The target is a rhodanese domain-containing protein from Planctomycetota, possibly one domain of a longer chain: MESNVPMVLLDARSGEWDDKSRIPGARSLNDKSTRDEVNKIIETKDTLVVTYCSNLKCGASNKLYIHLKKLGYKNVLEYPFGIQGWLEAGNDIEKEE
The starting binder is a nanobody, a single antibody domain: QVQLVESGGGLVQPGGSLRLSCAASGFTFSSYDMNWYRQVPGQGLEWVTSISIIGVTLYADSVKGRFTVSRDNPKSTVSLQMNSLKPEDTGVYYCMAFRLTPYIEAHWGQGTQVTVSS

Here is the predicted structure of the unmutated complex.
């Protein structure tokens, strides 16, 4: 497998919903992020982008997915388990300061 | 070589049932979340259901209560039992193996056709 395909994991939570706990390697972006903010984080339109939020009931991940598709990003998926599902599976998280 | 092969599709009347299966090879199946997506005619790819490495299941609202996902790690298979099928369930169903760490991996099958029609 070619090992250097650009990929990015995005935490779509915002405001009081964003507790700064992240799935390892995730960056913060949401559906209010500007084109310029998005372009700084997502390297190319073909970058594999995975969005998530708290869990399946959280709509922020889907809103970000739609926002990115409208901006022309072609390879966007959602992680439906969210950070809650990640923790329930016994995985570690990272904490932003 | 990673491979995912779906089977079990076909033509069924409304209200009927089908069981889809996805056979995996070339990777450590038990360390991947497994997913079903469908391509509906005239629409984009739609998420249907997921089952995590610890067996937690999630369903799209449109299929909840009618579809059941399961996995058999020793056999490297994921299955989708589809009951009370409706015409709007018509589409090509894909299984997808997904892992976030150490890097994001998404592996897709070739799909199996499901047609719900009188």
């Amino acid at each position: 497998m070619e090992s250097n395909v650009p990929m990015v994991l995005l935490d779509a939570r915002s405001g009081e919903w964003d507790d700064k706990s992240r799935i390892p390697g995730a960056r913060s972006l949401n559906d209010k992020s500007t084109r310029d903010e998005v372009n700084k984080i997502i390297e190319t339109k073909d970058t594999l982008v995975v969005t998530y939020c708290s869990n399946l009931k959280c709509g922020a991940s889907n809103k970000l997915y739609i926002h990115l598709k409208k901006l022309g990003y072609k390879n966007v998926l959602e992680y439906p388990f969210g950070i809650q599902g990640w923790l329930e599976a016994g995985n570690d998280i990272e904490k932003e300061e | 070589q990673v491979q995912l092969v779906e089977s079990g599709g076909g033509l069924v009347q409304p209200g009927g049932s089908l069981r889809l299966s996805c056979a995996a090879s070339g990777f450590t199946f038990s360390s991947y979340d497994m997913n079903w997506y469908r391509q509906v005619p005239g629409q984009g790819l739609e998420w249907v259901t997921s089952i995590s490495i610890i067996g937690v299941t999630l369903y799209a609202d449109s299929v909840k209560g009618r579809f059941t996902v399961s996995r058999d790690n020793p056999k490297s298979t994921v299955s989708l039992q589809m009951n009370s099928l409706k015409p709007e369930d018509t589409g090509v169903y894909y299984c997808m193996a997904f892992r976030l760490t150490p890097y994001i991996e998404a592996h897709w099958g070739q799909g199996t056709q499901v047609t719900v029609s009188s």

Residues are numbered sequentially along each chain as shown. Nothing here was measured: a computer model predicts each complex, and the binding changes are its judgments of those predicted interfaces.

The site on the target is mostly greasy. Strand residues Met7, Val8, Leu9, Leu48, Val50, Leu77 and Tyr79 form its floor, with Ile23, Pro24, Leu56, Pro80 and Phe81 on neighboring loops, and Gly85, Trp86, Glu88 and Ala89 on a helix. The nanobody meets it with two of its binding loops above all. In CDR3, Phe98, Leu100 and Ile104 lie against the strands, while Thr101 reaches Trp86. In CDR2, Ser50, Ser52 and Val56 gather around the target's Phe81, and Leu58 joins the framework residue Trp47 over Leu56 and Pro80.

What happens if a small residue facing Phe81 becomes a large aromatic one? The mutation is S50Y, in CDR2, where the binder's Ser50 sits against the target's Phe81. The mutant is predicted to bind far more weakly, so the starting design remains the baseline. The model finds no dependable placement for Tyr50. Tyrosine is much bulkier than serine, and probably there is too little room for it here.

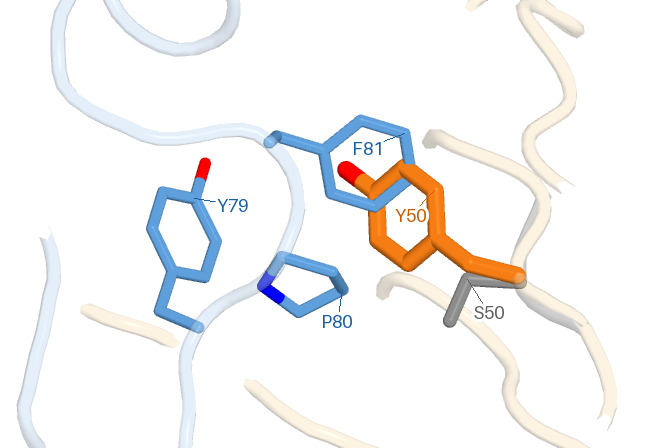
S50Y, with the old side chain in gray, the new one in orange and the target's Tyr79, Pro80 and Phe81 in blue; the mutant is laid onto the earlier design's pose. Here and below, any dashes link polar atoms that lie close in one sampled model; the text counts only contacts that most of the models share.

Does the exact shape of a greasy side chain matter in the middle of CDR3? L100I tests this at Leu100, which touches the target's Leu9, Ile23, Tyr79 and Trp86. Predicted binding is stronger, and L100I is carried forward into the baseline. Ile100 keeps all four contacts, so the contacts themselves don't explain the gain. Leucine and isoleucine have the same atoms in a different branching pattern, which suggests a slightly better fit.

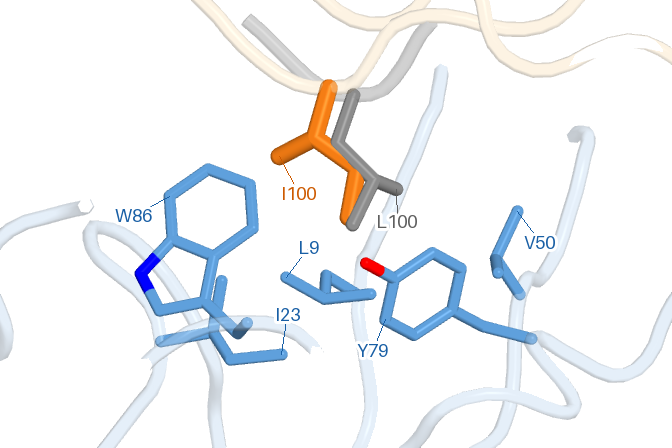
L100I beside the target's Leu9, Ile23, Val50, Tyr79 and Trp86.

Can a longer side chain in CDR2 reach more of the target? V56M replaces Val56, which rests on Phe81. The calculation sees essentially no change, and the baseline keeps its valine. Met56 does reach farther, touching Gly85 and Glu88 as well as Phe81, but the binder's Asp33 loses its own contact with Phe81. The new contacts may simply be offset by that loss.

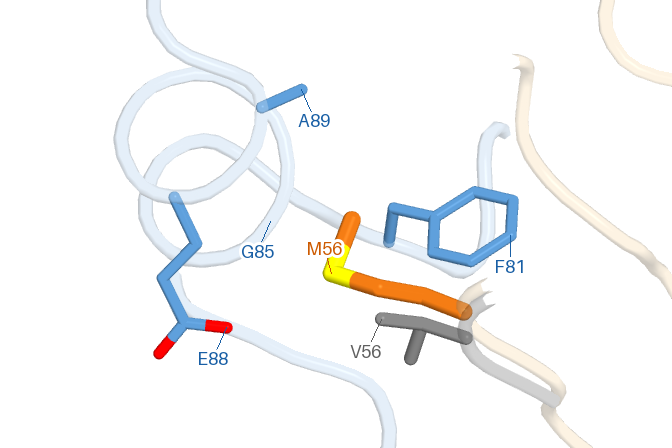
V56M near the target's Phe81, Gly85, Glu88 and Ala89.

Would an aromatic ring suit the far end of CDR2? L58Y changes Leu58, which covers the target's Leu56, Pro80 and Phe81. The mutant is heavily disfavored by the calculation, and the baseline stands. No trustworthy position emerges for Tyr58. Tyrosine is larger than leucine and carries a polar hydroxyl, and either difference could be poorly tolerated against this greasy patch.

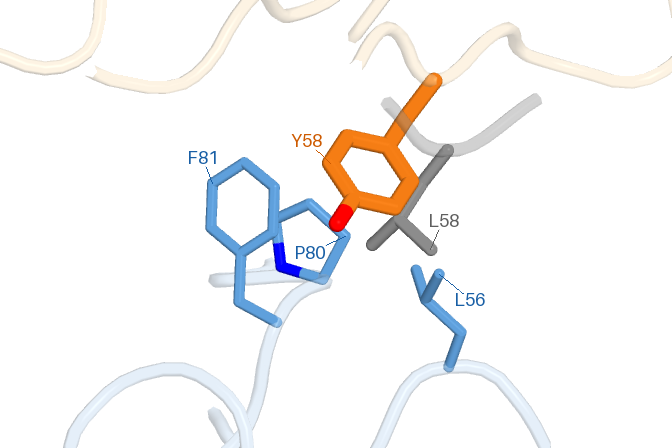
L58Y at the patch formed by the target's Leu56, Pro80 and Phe81.

How much does the aromatic ring at the start of CDR3 contribute? F98A cuts Phe98, which lies on the target's Val50 and Tyr79, back to a single methyl group. Predicted affinity is far lower, so Phe98 stays in the baseline. The model no longer places this part of the interface reliably. Alanine is too small to cover the same greasy surface, which is the likely cost.

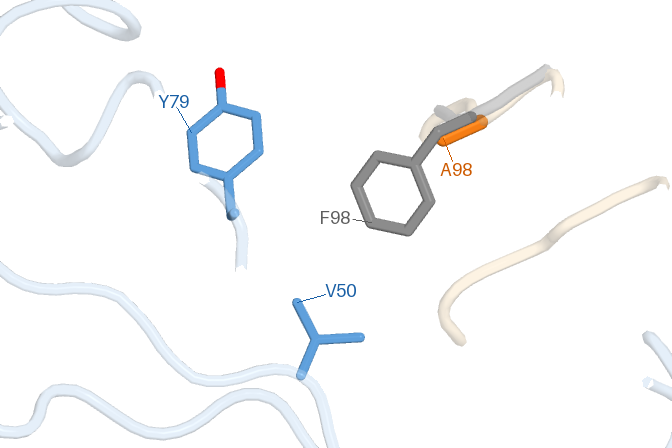
F98A beside the target's Val50 and Tyr79, with the mutant laid onto the earlier design's pose.

Can the strand-facing end of CDR3 carry a charge? I104D swaps Ile104, which in the baseline touches the target's Met7 and Leu9, for aspartate. This is predicted to diminish binding severely, and the baseline is unchanged. Asp104 still meets Met7 but not Leu9. Elsewhere Phe98 picks up Met7, while Thr101 lets go of Trp86. A negative charge among greasy side chains, with nothing evident to balance it, is the probable problem.

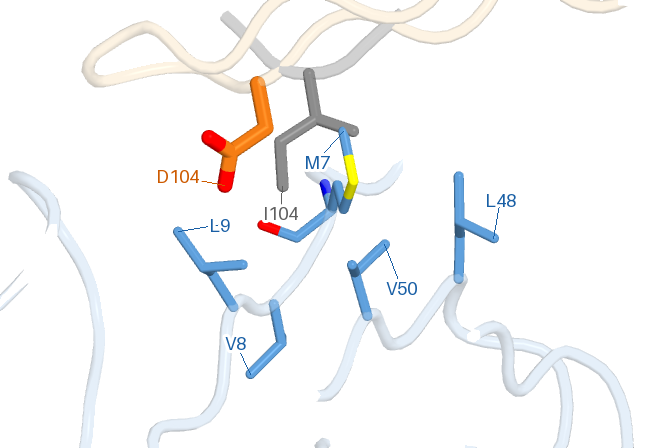
I104D among the target's Met7, Val8, Leu9, Leu48 and Val50.

What does a larger polar side chain do beside Phe81? S52N acts on Ser52, in CDR2, which sits against that phenylalanine. The mutant is predicted to bind more tightly, and S52N joins L100I in the baseline. Asn52 still contacts Phe81, though Asp33 no longer makes firm contact with it. Asparagine is bigger than serine and may cover the ring more fully, but the contact list alone doesn't prove it.

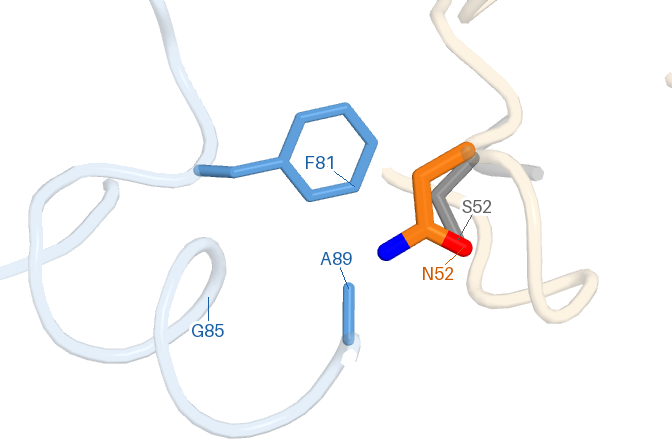
S52N near the target's Phe81, Gly85 and Ala89.

Is there something to gain by filling space late in CDR3? A106V enlarges Ala106, which only grazes the target's Leu48. Predicted binding is about the same, so the alanine remains. Val106 does settle against both Leu48 and Leu77. The extra greasy contact looks sensible on paper, yet it brings no computed benefit, and the contacts don't show why.

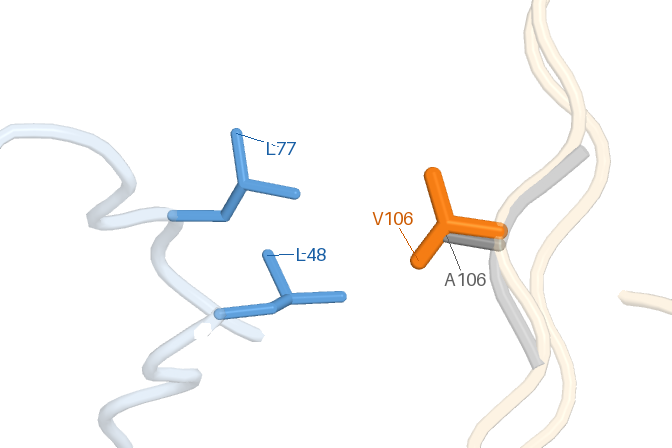
A106V beside the target's Leu48 and Leu77.

Does Asp33 matter, given how lightly it touches the target? D33G removes the side chain of this CDR1 residue, which in the baseline comes only marginally near Tyr79 and Phe81. Predicted binding is much weaker, and Asp33 is kept. Gly33 makes no lasting contact, while the framework residue Trp108 gains one with the target's Met1. So large a drop is more than such faint contacts would suggest. Glycine removes both the charge and the side chain, so this mutant can't say which matters.

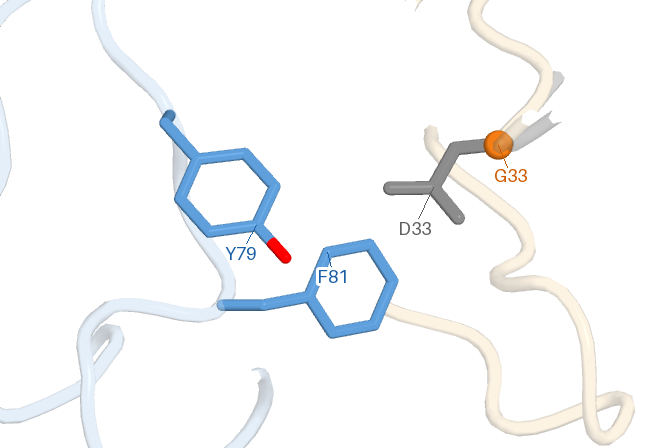
D33G near the target's Tyr79 and Phe81.

What about a CDR1 residue that doesn't reach the target at all? S31N changes Ser31, which has no lasting contact there. The predicted affinity hardly moves, and the baseline stays put. Asn31 makes no lasting contact either. One polar residue has replaced another away from the interface, so a flat result is unsurprising.

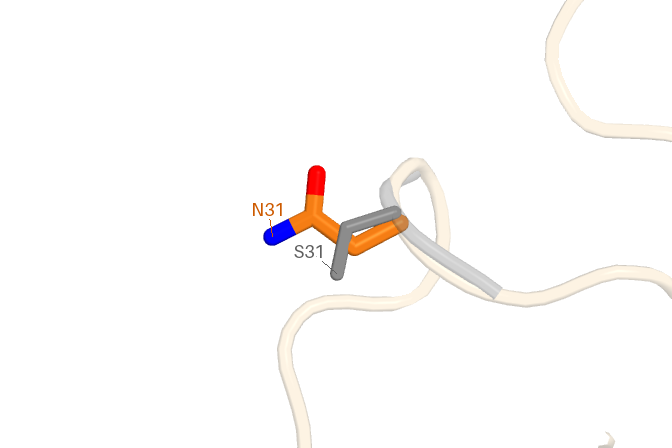
S31N, with no target residue close enough to be drawn.

Would a negative charge do as well as a neutral amide next to Phe81? N52D takes the baseline's Asn52, which rests on that ring, and makes it aspartate. The calculation rates the two about equally, so asparagine stays. Asp52 keeps the contact with Phe81. The two side chains are nearly the same size, which hints that size matters more here than charge.

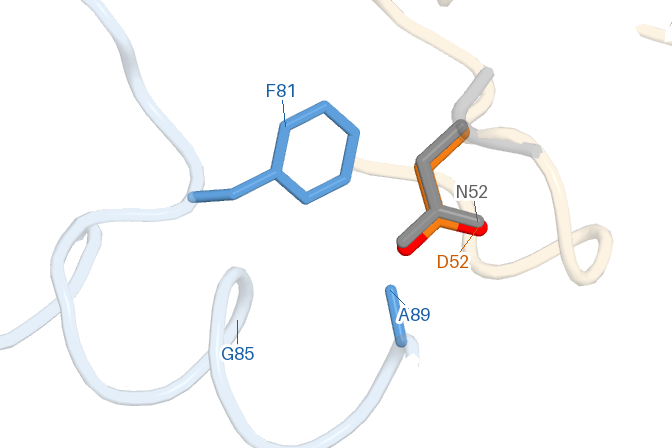
N52D near the target's Phe81, Gly85 and Ala89.

Is the greasy side chain at the tip of CDR2 needed? I53T replaces Ile53, which leans on the target's Ala89, with the smaller, more polar threonine. The prediction is level with the baseline, which keeps Ile53. Thr53 only brushes Ala89. Alanine is a small partner to begin with, so this contact may contribute little.

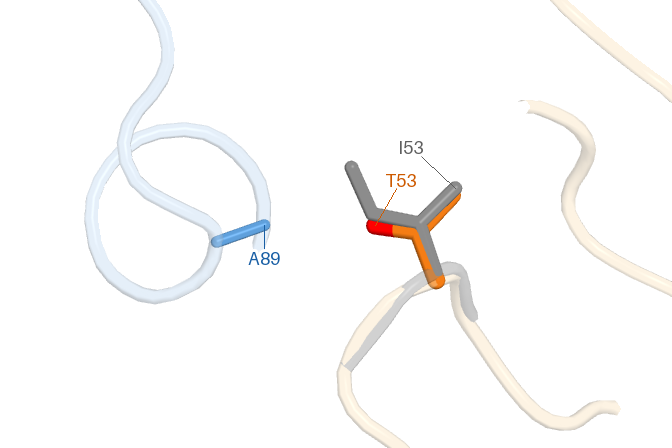
I53T beside the target's Ala89.

At Asp33, what if the shape is kept and only the charge removed? D33N does nearly that, starting from a residue that lightly touches Tyr79 and Phe81. The mutant is predicted to bind far more weakly, and the aspartate is retained. Asn33 keeps a faint contact with Tyr79 alone. Because asparagine is so close to aspartate in size, the lost negative charge is the leading suspect, although the contacts reveal no partner for it.

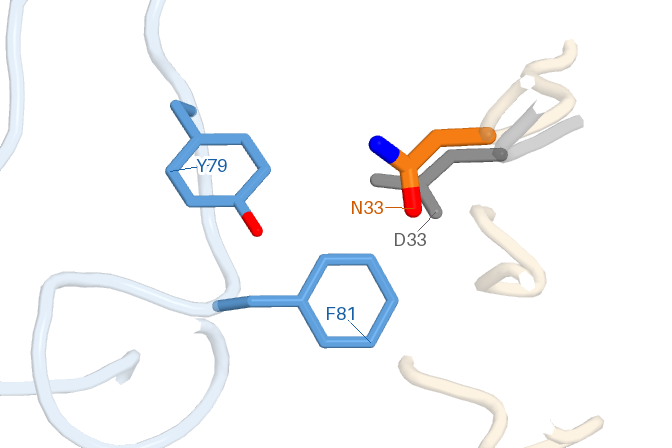
D33N near the target's Tyr79 and Phe81.

Can the same position accept a rigid residue? D33P puts proline where Asp33 marginally meets Tyr79 and Phe81. It is strongly disfavored by the calculation, leaving the baseline as it was. The model offers no convincing placement for Pro33. Proline lacks the charge and also restricts the backbone, so the two effects can't be separated here.

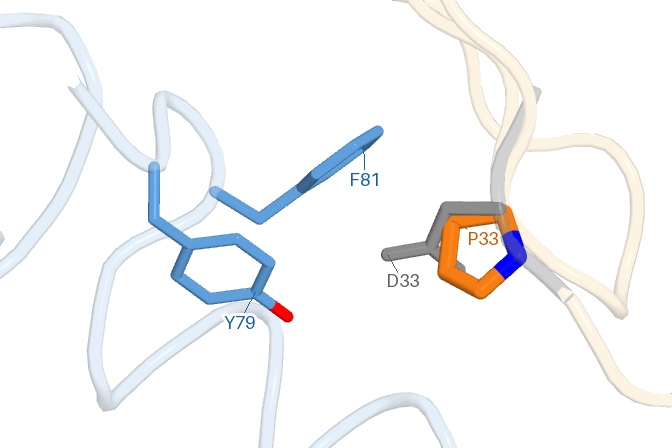
D33P near the target's Tyr79 and Phe81, with the mutant laid onto the earlier design's pose.

Can Leu58 give way to a charged residue? L58E tests glutamate in place of the leucine that covers Leu56, Pro80 and Phe81. Predicted binding is weaker, plainly though not drastically, and Leu58 stays. Glu58 holds on to Leu56 and Phe81 but loses Pro80. A charged group is a poor match for such a greasy patch, which probably accounts for the decline.

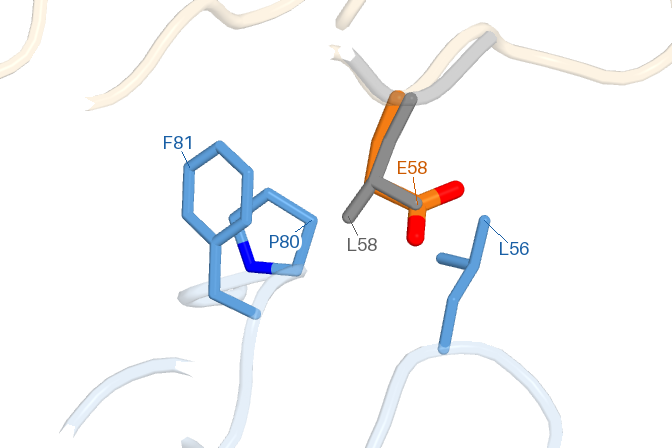
L58E at the target's Leu56, Pro80 and Phe81.

If Asp33 sits near two aromatic residues, would a greasy side chain serve better? D33L trades its slight contacts with Tyr79 and Phe81 for those of leucine. The mutant's predicted affinity is much lower, and the baseline holds. Leu33 actually packs firmly against both aromatics, while Ile100 loses Tyr79. More contact at this position evidently doesn't make up for what aspartate provides, and the missing negative charge again fits the result.

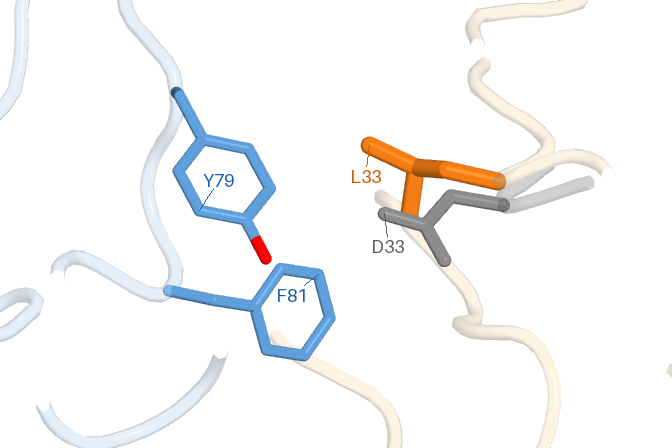
D33L against the target's Tyr79 and Phe81.

Can the center of CDR3 tolerate a charge? I100E alters the baseline's Ile100, which touches Leu9, Ile23, Tyr79 and Trp86. This is predicted to diminish binding drastically, so the isoleucine remains. Glu100 keeps Leu9, Ile23 and Trp86 but gives up Tyr79, and the neighboring Thr101 loses both Pro24 and Trp86. Placing a charge in a greasy pocket is likely costly, even with most of the contacts still in place.

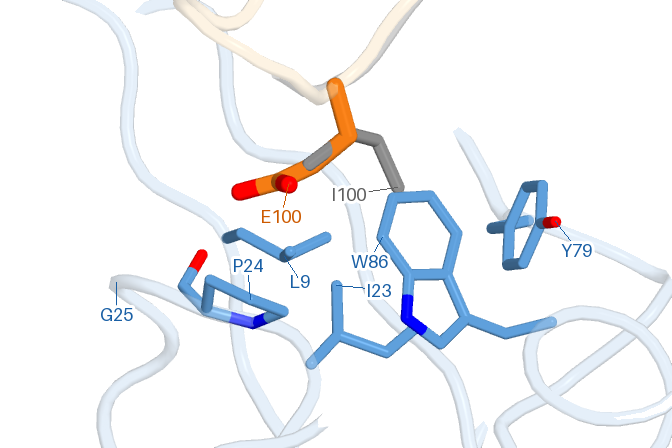
I100E among the target's Leu9, Ile23, Pro24, Gly25, Tyr79 and Trp86.

Does Val56 gain from one more carbon? V56I extends the valine that rests on Phe81. Predicted binding is practically unchanged, and valine stays in the baseline. Ile56 merely skims Phe81. The two side chains are alike in character, so a small difference in size seems to count for little here.

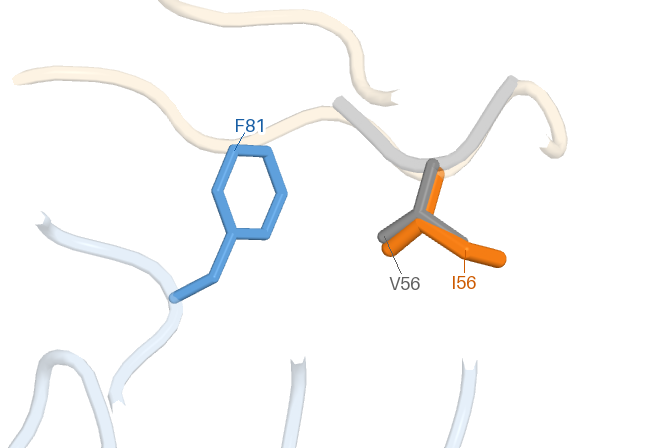
V56I beside the target's Phe81.

The best design overall is therefore the starting nanobody with L100I/S52N, which is predicted to bind more tightly than the original: QVQLVESGGGLVQPGGSLRLSCAASGFTFSSYDMNWYRQVPGQGLEWVTSINIIGVTLYADSVKGRFTVSRDNPKSTVSLQMNSLKPEDTGVYYCMAFRITPYIEAHWGQGTQVTVSS

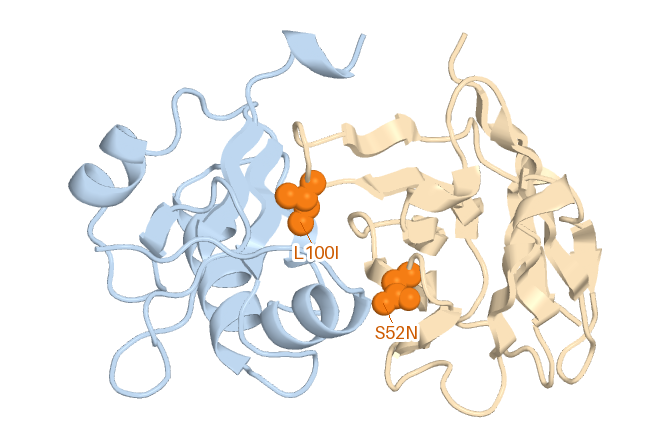
The whole final complex, with the target in pale blue, the binder in pale orange and the side chains that differ from the start as orange spheres.

What does this target want from a binder? The predictions favor a greasy CDR3 core. Position 100 should be aliphatic, with isoleucine preferred to leucine and glutamate strongly disfavored. Position 98 needs more than alanine, and the phenylalanine there covers Val50 and Tyr79 well. Position 104 suits isoleucine and not aspartate.

Around Phe81, CDR2 asks for different things at different positions. Position 50 should stay small, at least compared with tyrosine. Position 52 does well with a mid-sized polar side chain, charged or not. Position 58 favors leucine over both tyrosine and glutamate. Position 56 accepts valine, isoleucine or methionine about equally, and position 53 accepts threonine as readily as isoleucine.

Asp33 is the surprise. It barely touches the target, yet glycine, asparagine, proline and leucine are all predicted to be far worse. All four lack its negative charge, so keeping that charge is the safest reading, even though its role remains unexplained.

The broader lesson is to keep charges out of the greasy CDR3 core, and not to assume that added contacts mean tighter binding. V56M, A106V and D33L all gained contacts at the mutated position, and none was predicted to improve on the baseline.